# Design review: a minibinder against BAMEG_1894

The target was the putative metal-dependent hydrolase BAMEG_1894 from Bacillus anthracis.

Target sequence: MNDLRYPIGQFTYKRPITEEMIDTWIQEIEDLPNELTKAIKDLDQKQLDTPYRVGGWTVRQVVHHVVDSHMNSYIRFKLALTEKNPTIKPYKEEKWAELPDSKLPVDVSLVMLESLHKRWVNLLYSLELEDLEKTFNHPDTGETKLAAAIGLYAWHGRHHTAHITSLRKRLNW

Starting binder sequence: SNLERVRARIERVAELYDEGRHEELYEAAEEAHALIKEVIGDPRRNLLIRIALALFRDAVEAGEPDEEVRALLADLRRAAQ

Modelled complex:
């Protein structure tokens, strides 16, 4: 598919969610910091400040956004594990991507992502089957089971990595 | 090895299923779960076996058809390989 916004398609999965799907998704979450680091390797500042598509974020913004998103997601997991179907606060990701910290060197966020994902993966491996049925409520998209959220955020990391690797391929970088 | 100990507990659970001894199965599954948490050091394998065991036990408790229960048992055995 040549869709620049969805180079690996939208998140979908077959029901019911199996232990194999959970295992695959946790491994994808665990691998993400390394995969994202590899995707931006050797890009210069001009390349980092190139939009991955017309009207889209720059590569730099994408890297910082992954951290913004996964910090929020990690917190949502902890809220769902400690409260009954908590309503989470969505954030204005487009506005966050315009804040000054999204102009920092990407290494700042790559280091942060590595540590964040170590804690997140440790938490995910500790889950019991009953924990996977716990939920949080997103005001815009509704109730989400943690089992499905694992898959969603495994896809999210791969989705944004693909924005970068697709761009590199299109521009022969 | 600890994985061999876990596999032995899984086979005991399977035997109890074959014999229709469901109350003993639930107790054996609980003991297997505790053993997995105690002795399987690799977090990924620990999770995978625990989830597969819980899915199997829940299917027995819900009275799911034998072929579905046996598919879950096969998954559990695979997870513990």
């Amino acid at each position: 598919m040549n869709d620049l916004r969805y180079p690996i398609g939208q998140f979908t999965y077959k029901r019911p969610i199996t232990e194999e799907m959970i295992d695959t998704w946790i491994q994808e979450i665990e691998d993400l910091p390394n995969e994202l680091t590899k995707a931006i390797k050797d890009l210069d500042q001009k390349q980092l400040d190139t939009p991955y598509r017309v009207g889209g974020w720059t590569v730099r913004q994408v890297v910082h956004h992954v951290v913004d998103s996964h910090m929020n997601s990690y917190i949502r997991f902890k809220l769902a594990l400690t409260e009954k179907n908590p309503t989470i606060k969505p954030y204005k990701e487009e506005k966050w991507a315009e804040l000054p910290d999204s102009k920092l060197p990407v290494d700042v966020s790559l280091v942060m992502l590595e540590s964040l994902h170590k804690r997140w993966v440790n938490l995910l491996y500790s889950l019991e089957l009953e924990d996977l049925e716990k939920t949080f409520n997103h005001p815009d998209t509704g109730e989400t089971k943690l089992a499905a959220a694992i898959g969603l955020y495994a896809w999210h990391g791969r989705h944004h990595t693909a924005h970068i690797t697709s761009l590199r391929k299109r521009l022969n970088w | 090895s600890n994985l061999e100990r876990v596999r032995a507990r899984i086979e005991r659970v399977a035997e109890l299923y074959d014999e229709g001894r469901h109350e003993e199965l639930y107790e054996a599954a609980e003991e297997a779960h505790a053993l997995i948490k105690e002795v399987i050091g690799d977090p990924r394998r620990n999770l995978l076996i625990r989830i597969a065991l819980a899915l199997f036990r829940d299917a027995v408790e819900a009275g799911e058809p034998d072929e579905e229960v046996r598919a879950l048992l096969a998954d559990l055995r695979r997870a513990a390989q």

Every verdict on binding came from a predicted interface, so structures and outcomes alike were computed, not measured.

## 1. V39T+L48K

In the binder, V39 on helix 2 had no steady target contact, while L48 on helix 3 lay against the target's D23. Predicted binding improved, and this mutant became the parent sequence. K48 formed a salt bridge with D23 and reached target E19, while T39 remained uninvolved. Lysine probably suited this acidic patch better than leucine, although the substitutions were not tested separately.

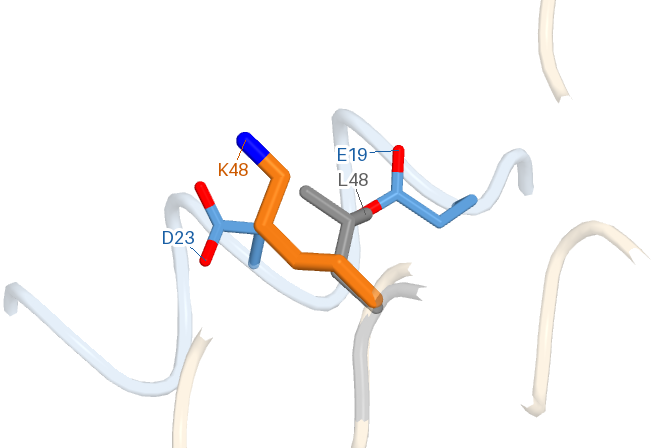
Binder L48K beside target E19 and D23, with the old side chain gray, the new one orange and target residues blue. Only one of the repeated predictions is pictured each time, with dashes for its possible hydrogen bonds; a bond that most other predictions lack is treated as absent in the text.

## 2. R78H

R78, on binder helix 4, formed a salt bridge with target E20. The mutant was less likely to bind, by the model. H78 made no lasting contact, presumably because histidine is shorter and mostly uncharged.

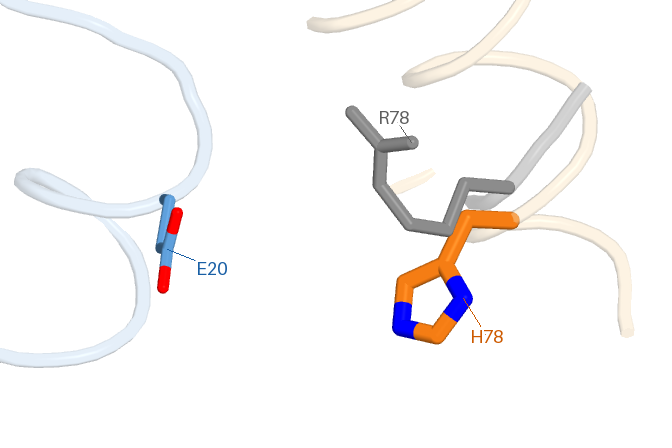
Binder R78H with target E20.

## 3. K48R+L55R

On binder helix 3, K48 touched target E19 and paired with D23, while L55 rested against target L129. Together the substitutions were expected to reduce affinity. R48 touched D23 without a salt bridge. R55 kept L129, met target T18, paired with E19 and hydrogen-bonded to the target backbone at I17. Losses at position 48 may have outweighed these gains, but neither substitution was isolated.

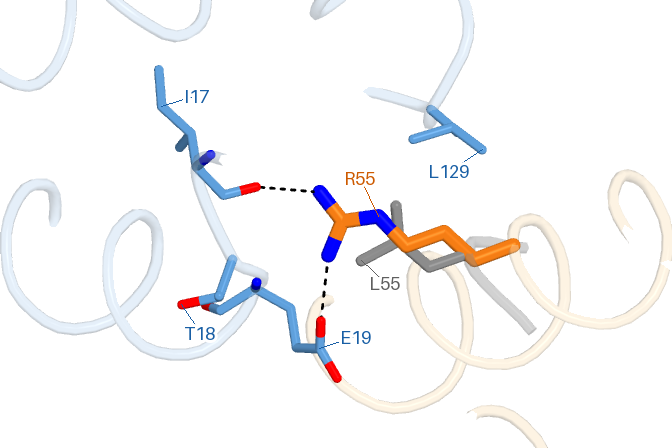
Binder L55R with target I17, T18, E19 and L129.

## 4. I51Y+R78N

The binder's I51, on helix 3, sat among target E19, E128 and L129, and its R78 paired with target E20. Predicted binding was reduced. Y51 added contacts with target L127 and L132, including a hydrogen bond to the L127 backbone, but N78 lost E20 and binder K48 lost its bridge to target D23. The missing charge pairs plausibly cost more than the ring supplied.

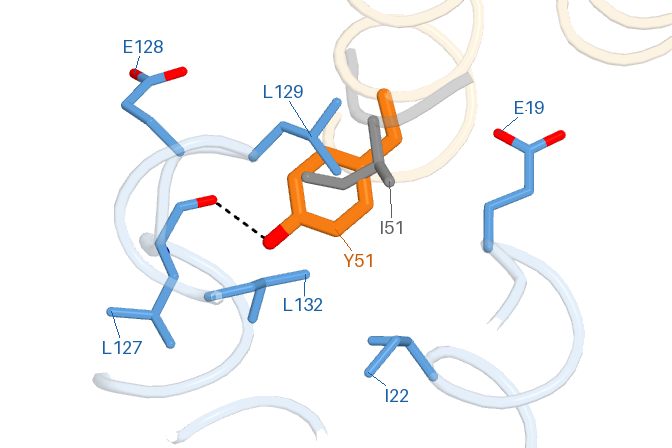
Binder I51Y among target E19, I22, L127, E128, L129 and L132.

## 5. P43A

P43, early in binder helix 3, leaned on target Y125. Alanine left the design less likely to bind, by the model. A43 still touched Y125, so the contacts did not explain the result; proline's rigidity may have helped shape the start of the helix.

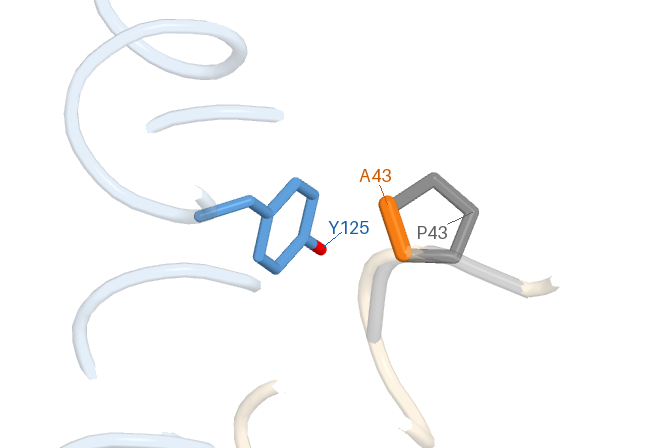
Binder P43A with target Y125.

## 6. N2D+A74S

Neither N2 on binder helix 1 nor A74 on helix 4 consistently touched the target. Predicted binding was essentially unchanged, and the parent sequence was kept. D2 and S74 also stayed off the interface, which probably explained the tolerance.

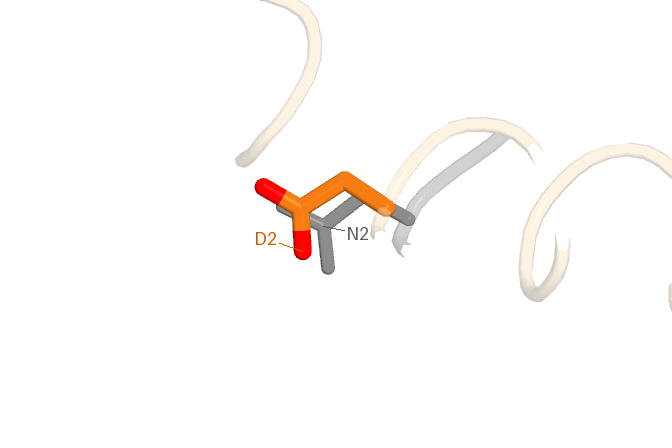
Binder N2D, with no target residue near enough to draw.

## 7. H33R+D58M

H33 on binder helix 2 hydrogen-bonded to target E128, and D58 on binder helix 3 only grazed target L129. This pair reduced predicted binding. R33 formed a salt bridge with E128 and M58 settled against L129, apparently favorable contacts that left the decline unexplained.

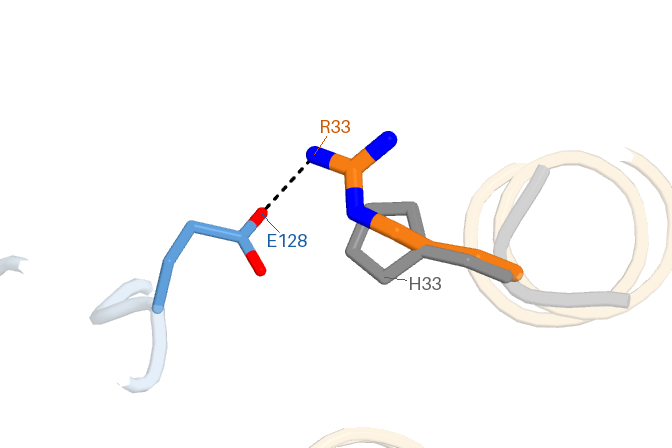
Binder H33R with target E128.

## 8. L47F+A74S

L47 on binder helix 3 touched only target Y125, and binder A74 had no steady partner. The combination was expected to enhance affinity, and both substitutions entered the parent sequence. F47 spread across target I22, I26, Y125 and L127, and binder K48 gained a salt bridge with target E19. S74 made no stable contact and had appeared neutral in mutant 6, so fuller coverage of this hydrophobic patch was the likelier cause, though L47F was not tested alone.

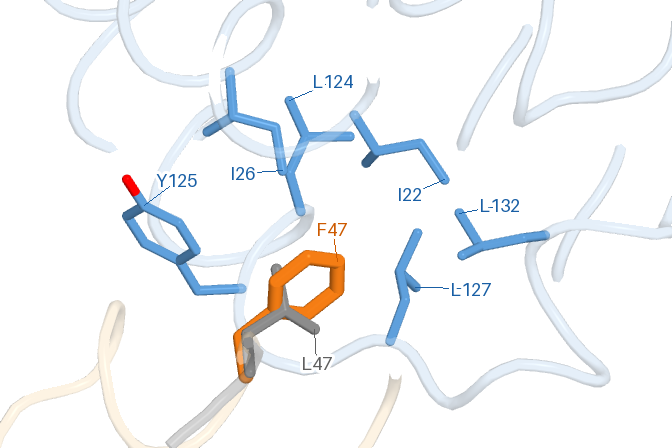
Binder L47F among target I22, I26, L124, Y125, L127 and L132.

## 9. R44S+L55D

R44 on binder helix 3 formed a salt bridge with target D23 and lay along Q27 and Y125, while binder L55 touched target L129. Predicted binding fell sharply. S44 retained Y125 but lost Q27 and offered D23 only a hydrogen bond. D55 put negative charge near target E19, which lost its bridge to binder K48. Lost attraction and added repulsion could both have contributed.

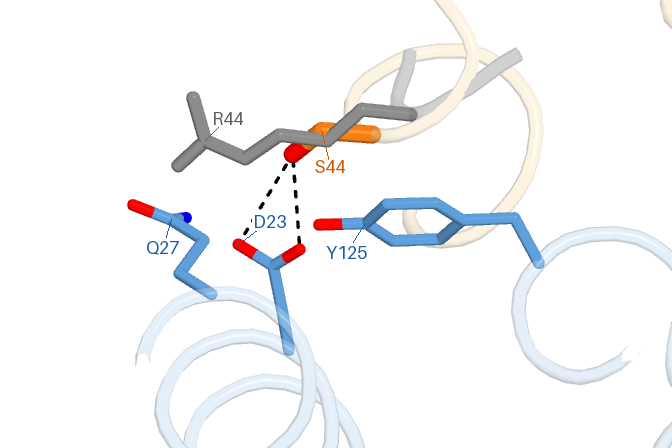
Binder R44S with target D23, Q27 and Y125.

## 10. E38R

E38 on binder helix 2 had no regular contact with the target. Reversing its charge left predicted binding about the same, and the substitution was not kept. R38 found no partner either, suggesting that positive charge needed to be within reach of a target acid to help.

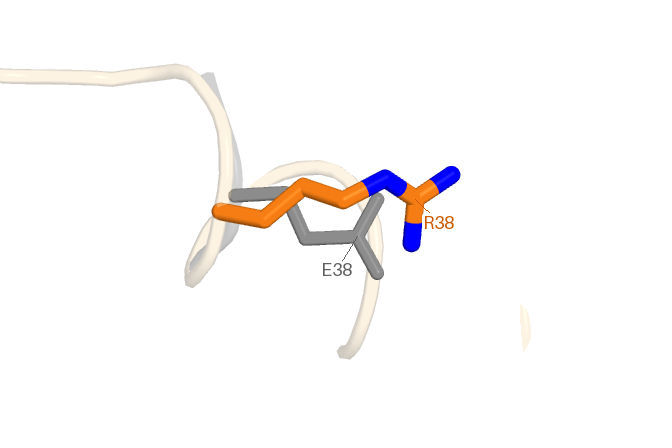
Binder E38R, with no target residue close enough to show.

## 11. L55Y+D58Y

Binder L55 rested on target L129, which binder D58 merely brushed. By the model, the mutant was about as likely to bind as the parent sequence, which was retained. Y55 added target T18, E19 and I22 and a hydrogen bond to the I17 backbone, while Y58 lay against L129. Binder F47 exchanged target L127 for L132. The contacts did not show why the broader footprint brought no gain.

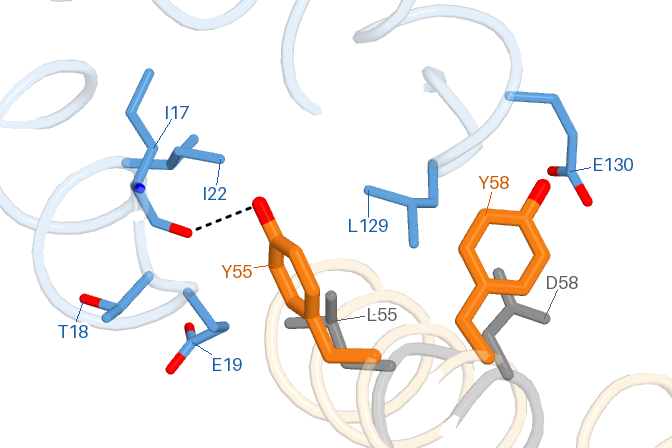
Binder L55Y+D58Y with target I17, T18, E19, I22, L129 and E130.

## 12. H33N

Binder H33 made a hydrogen bond with target E128. Replacing it with asparagine was expected to reduce affinity. N33 scarcely reached E128, and binder K48 and I51 both lost touch with target E19. Since the mutant carrying R33 also fared worse, histidine's particular size and geometry may have mattered.

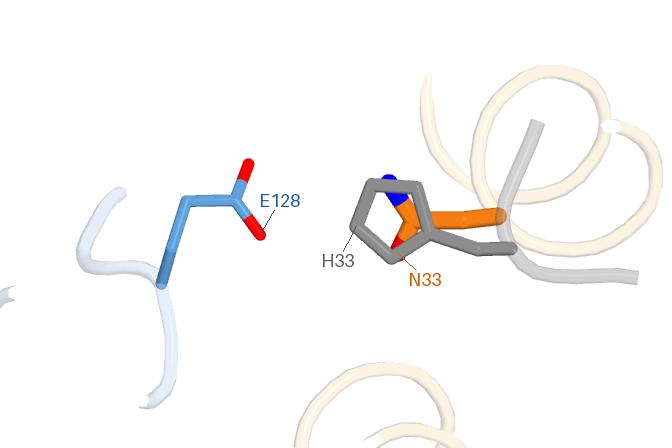
Binder H33N with target E128.

## 13. F47L+D58N

Binder F47 covered target I22, I26, Y125 and L127, while binder D58 skimmed target L129. The model made this mutant less likely to bind. L47 kept only Y125 and N58 remained marginal, although binder K48 gained a bridge to target E20. The loss of hydrophobic coverage was the probable cause, mirroring mutant 8, but an effect of D58N could not be excluded.

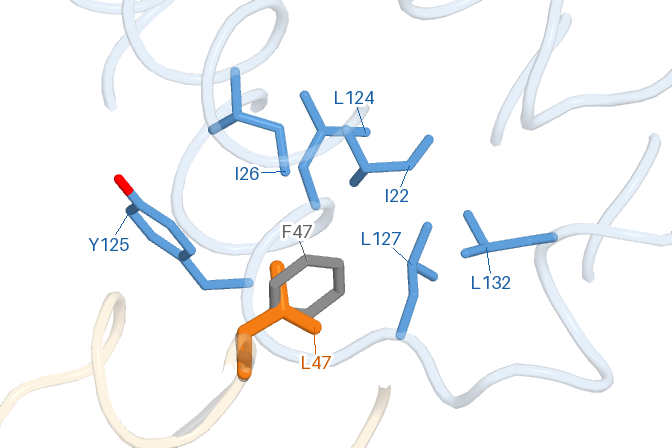
Binder F47L among target I22, I26, L124, Y125, L127 and L132.

## 14. L55N

Binder L55 made a nonpolar contact with target L129. With asparagine there, predicted binding was reduced. N55 still touched L129, while target E19 gained a hydrogen bond to the binder's A52 backbone and lost its salt bridge with binder K48. A polar amide was probably a poorer neighbor for L129.

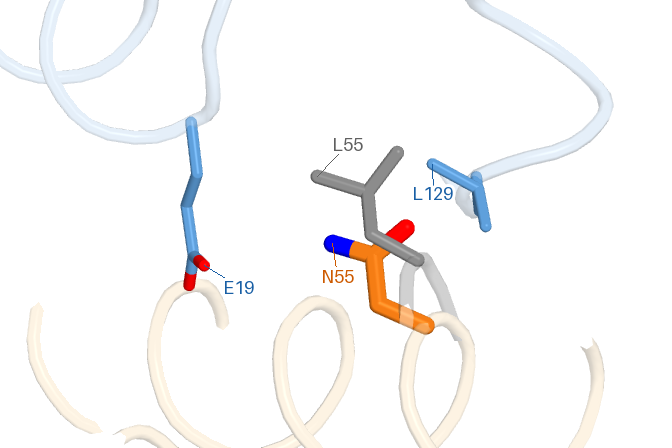
Binder L55N with target E19 and L129.

## 15. R9Q+R70Q

R9 on binder helix 1 and R70 on helix 4 both lacked persistent target contacts. Exchanging them for glutamine was expected to reduce affinity. Neither glutamine engaged the target, so direct contacts gave no explanation. Removing positive charge might have weakened long-range attraction to the acidic site or affected the binder's fold.

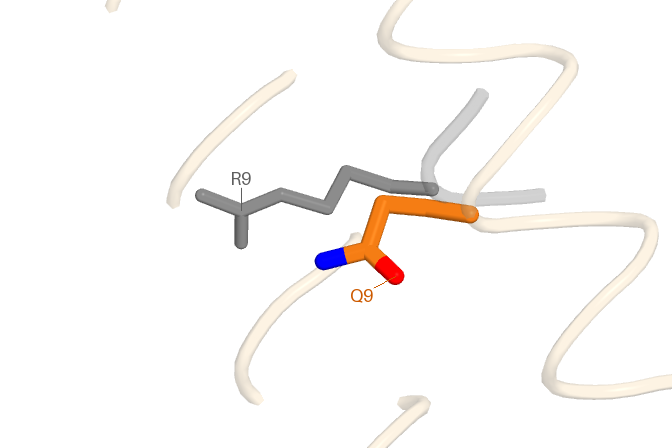
Binder R9Q, with no target residue within drawing range.

## 16. K48Q

Binder K48 formed salt bridges with target E19 and D23. Predicted binding slipped slightly. Q48 still touched both and hydrogen-bonded to D23, suggesting that a neutral polar side chain could recover much of what lysine provided.

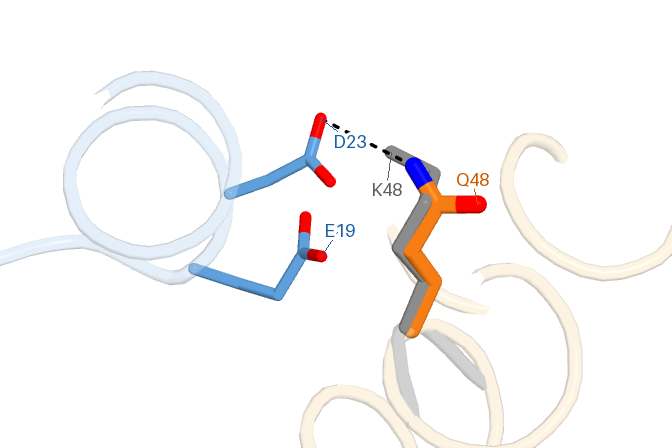
Binder K48Q with target E19 and D23.

## 17. R44Q

Binder R44 paired with target D23 and lay against Q27 and Y125. This mutant was far less likely to bind, by the model. Q44 kept Y125 and hydrogen-bonded to D23, but lost Q27, and binder K48 lost its bridges to target E19 and D23. As mutant 9 had hinted, arginine seemed to anchor the surrounding charge network.

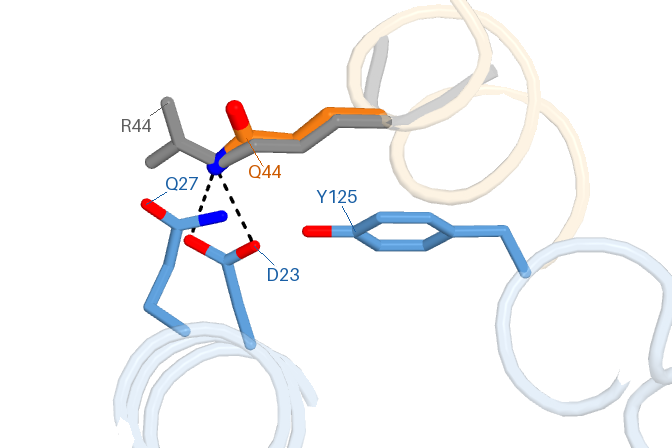
Binder R44Q with target D23, Q27 and Y125.

## 18. L55M

Binder L55 touched only target L129. Methionine slightly improved predicted binding and was carried forward. M55 kept L129 and extended to target T18 and E19, probably because its flexible chain added reach while staying nonpolar.

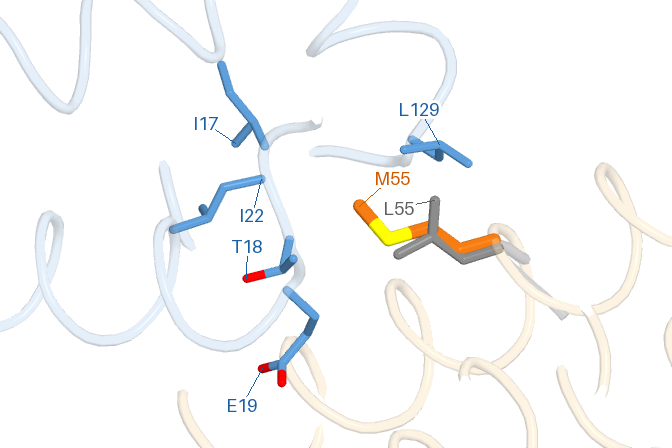
Binder L55M with target I17, T18, E19, I22 and L129.

## The best design and what the predictions favored

The best design carried V39T+L47F+L48K+L55M+A74S. Its predicted binding was greatly improved over the start, and its interface was modelled with confidence.

Final binder sequence: SNLERVRARIERVAELYDEGRHEELYEAAEEAHALIKETIGDPRRNFKIRIALAMFRDAVEAGEPDEEVRALLSDLRRAAQ

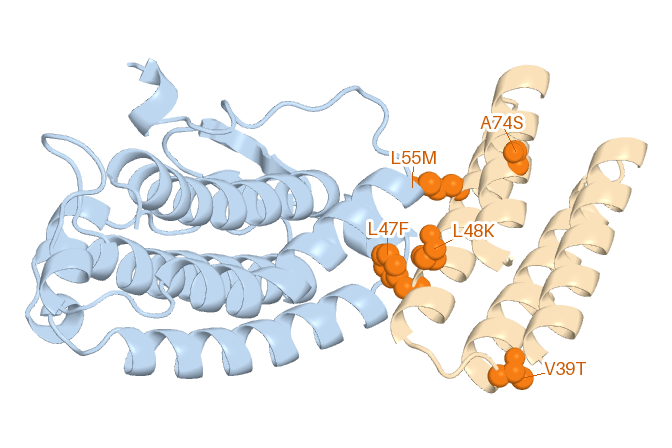
The whole final complex, with the target pale blue, the binder pale orange and side chains that differ from the start as orange spheres.

The predictions favored a binder whose helix 3 set positive charges against the target's acids and nonpolar groups against its hydrophobic surface. Arginine at binder position 44, facing target D23, was the strongest preference found. Lysine at 48, bridging target E19 and D23, was a milder one. Binder position 47 appeared to prefer phenylalanine over leucine for covering target I22, I26, Y125 and L127, and position 55 favored methionine or leucine beside target L129.

Single substitutions also supported keeping binder H33, P43 and R78, which faced target E128, Y125 and E20, respectively. Binder K37 and R50 formed salt bridges with E128 but were never varied, and binder I51 was changed only alongside R78.

The predictions argued against shorter, neutral replacements for binder R44 or R78, small polar or acidic residues at 55, and removing R9 and R70 together. Extra contacts from bulky side chains did not reliably raise predicted affinity, particularly when existing salt bridges were lost.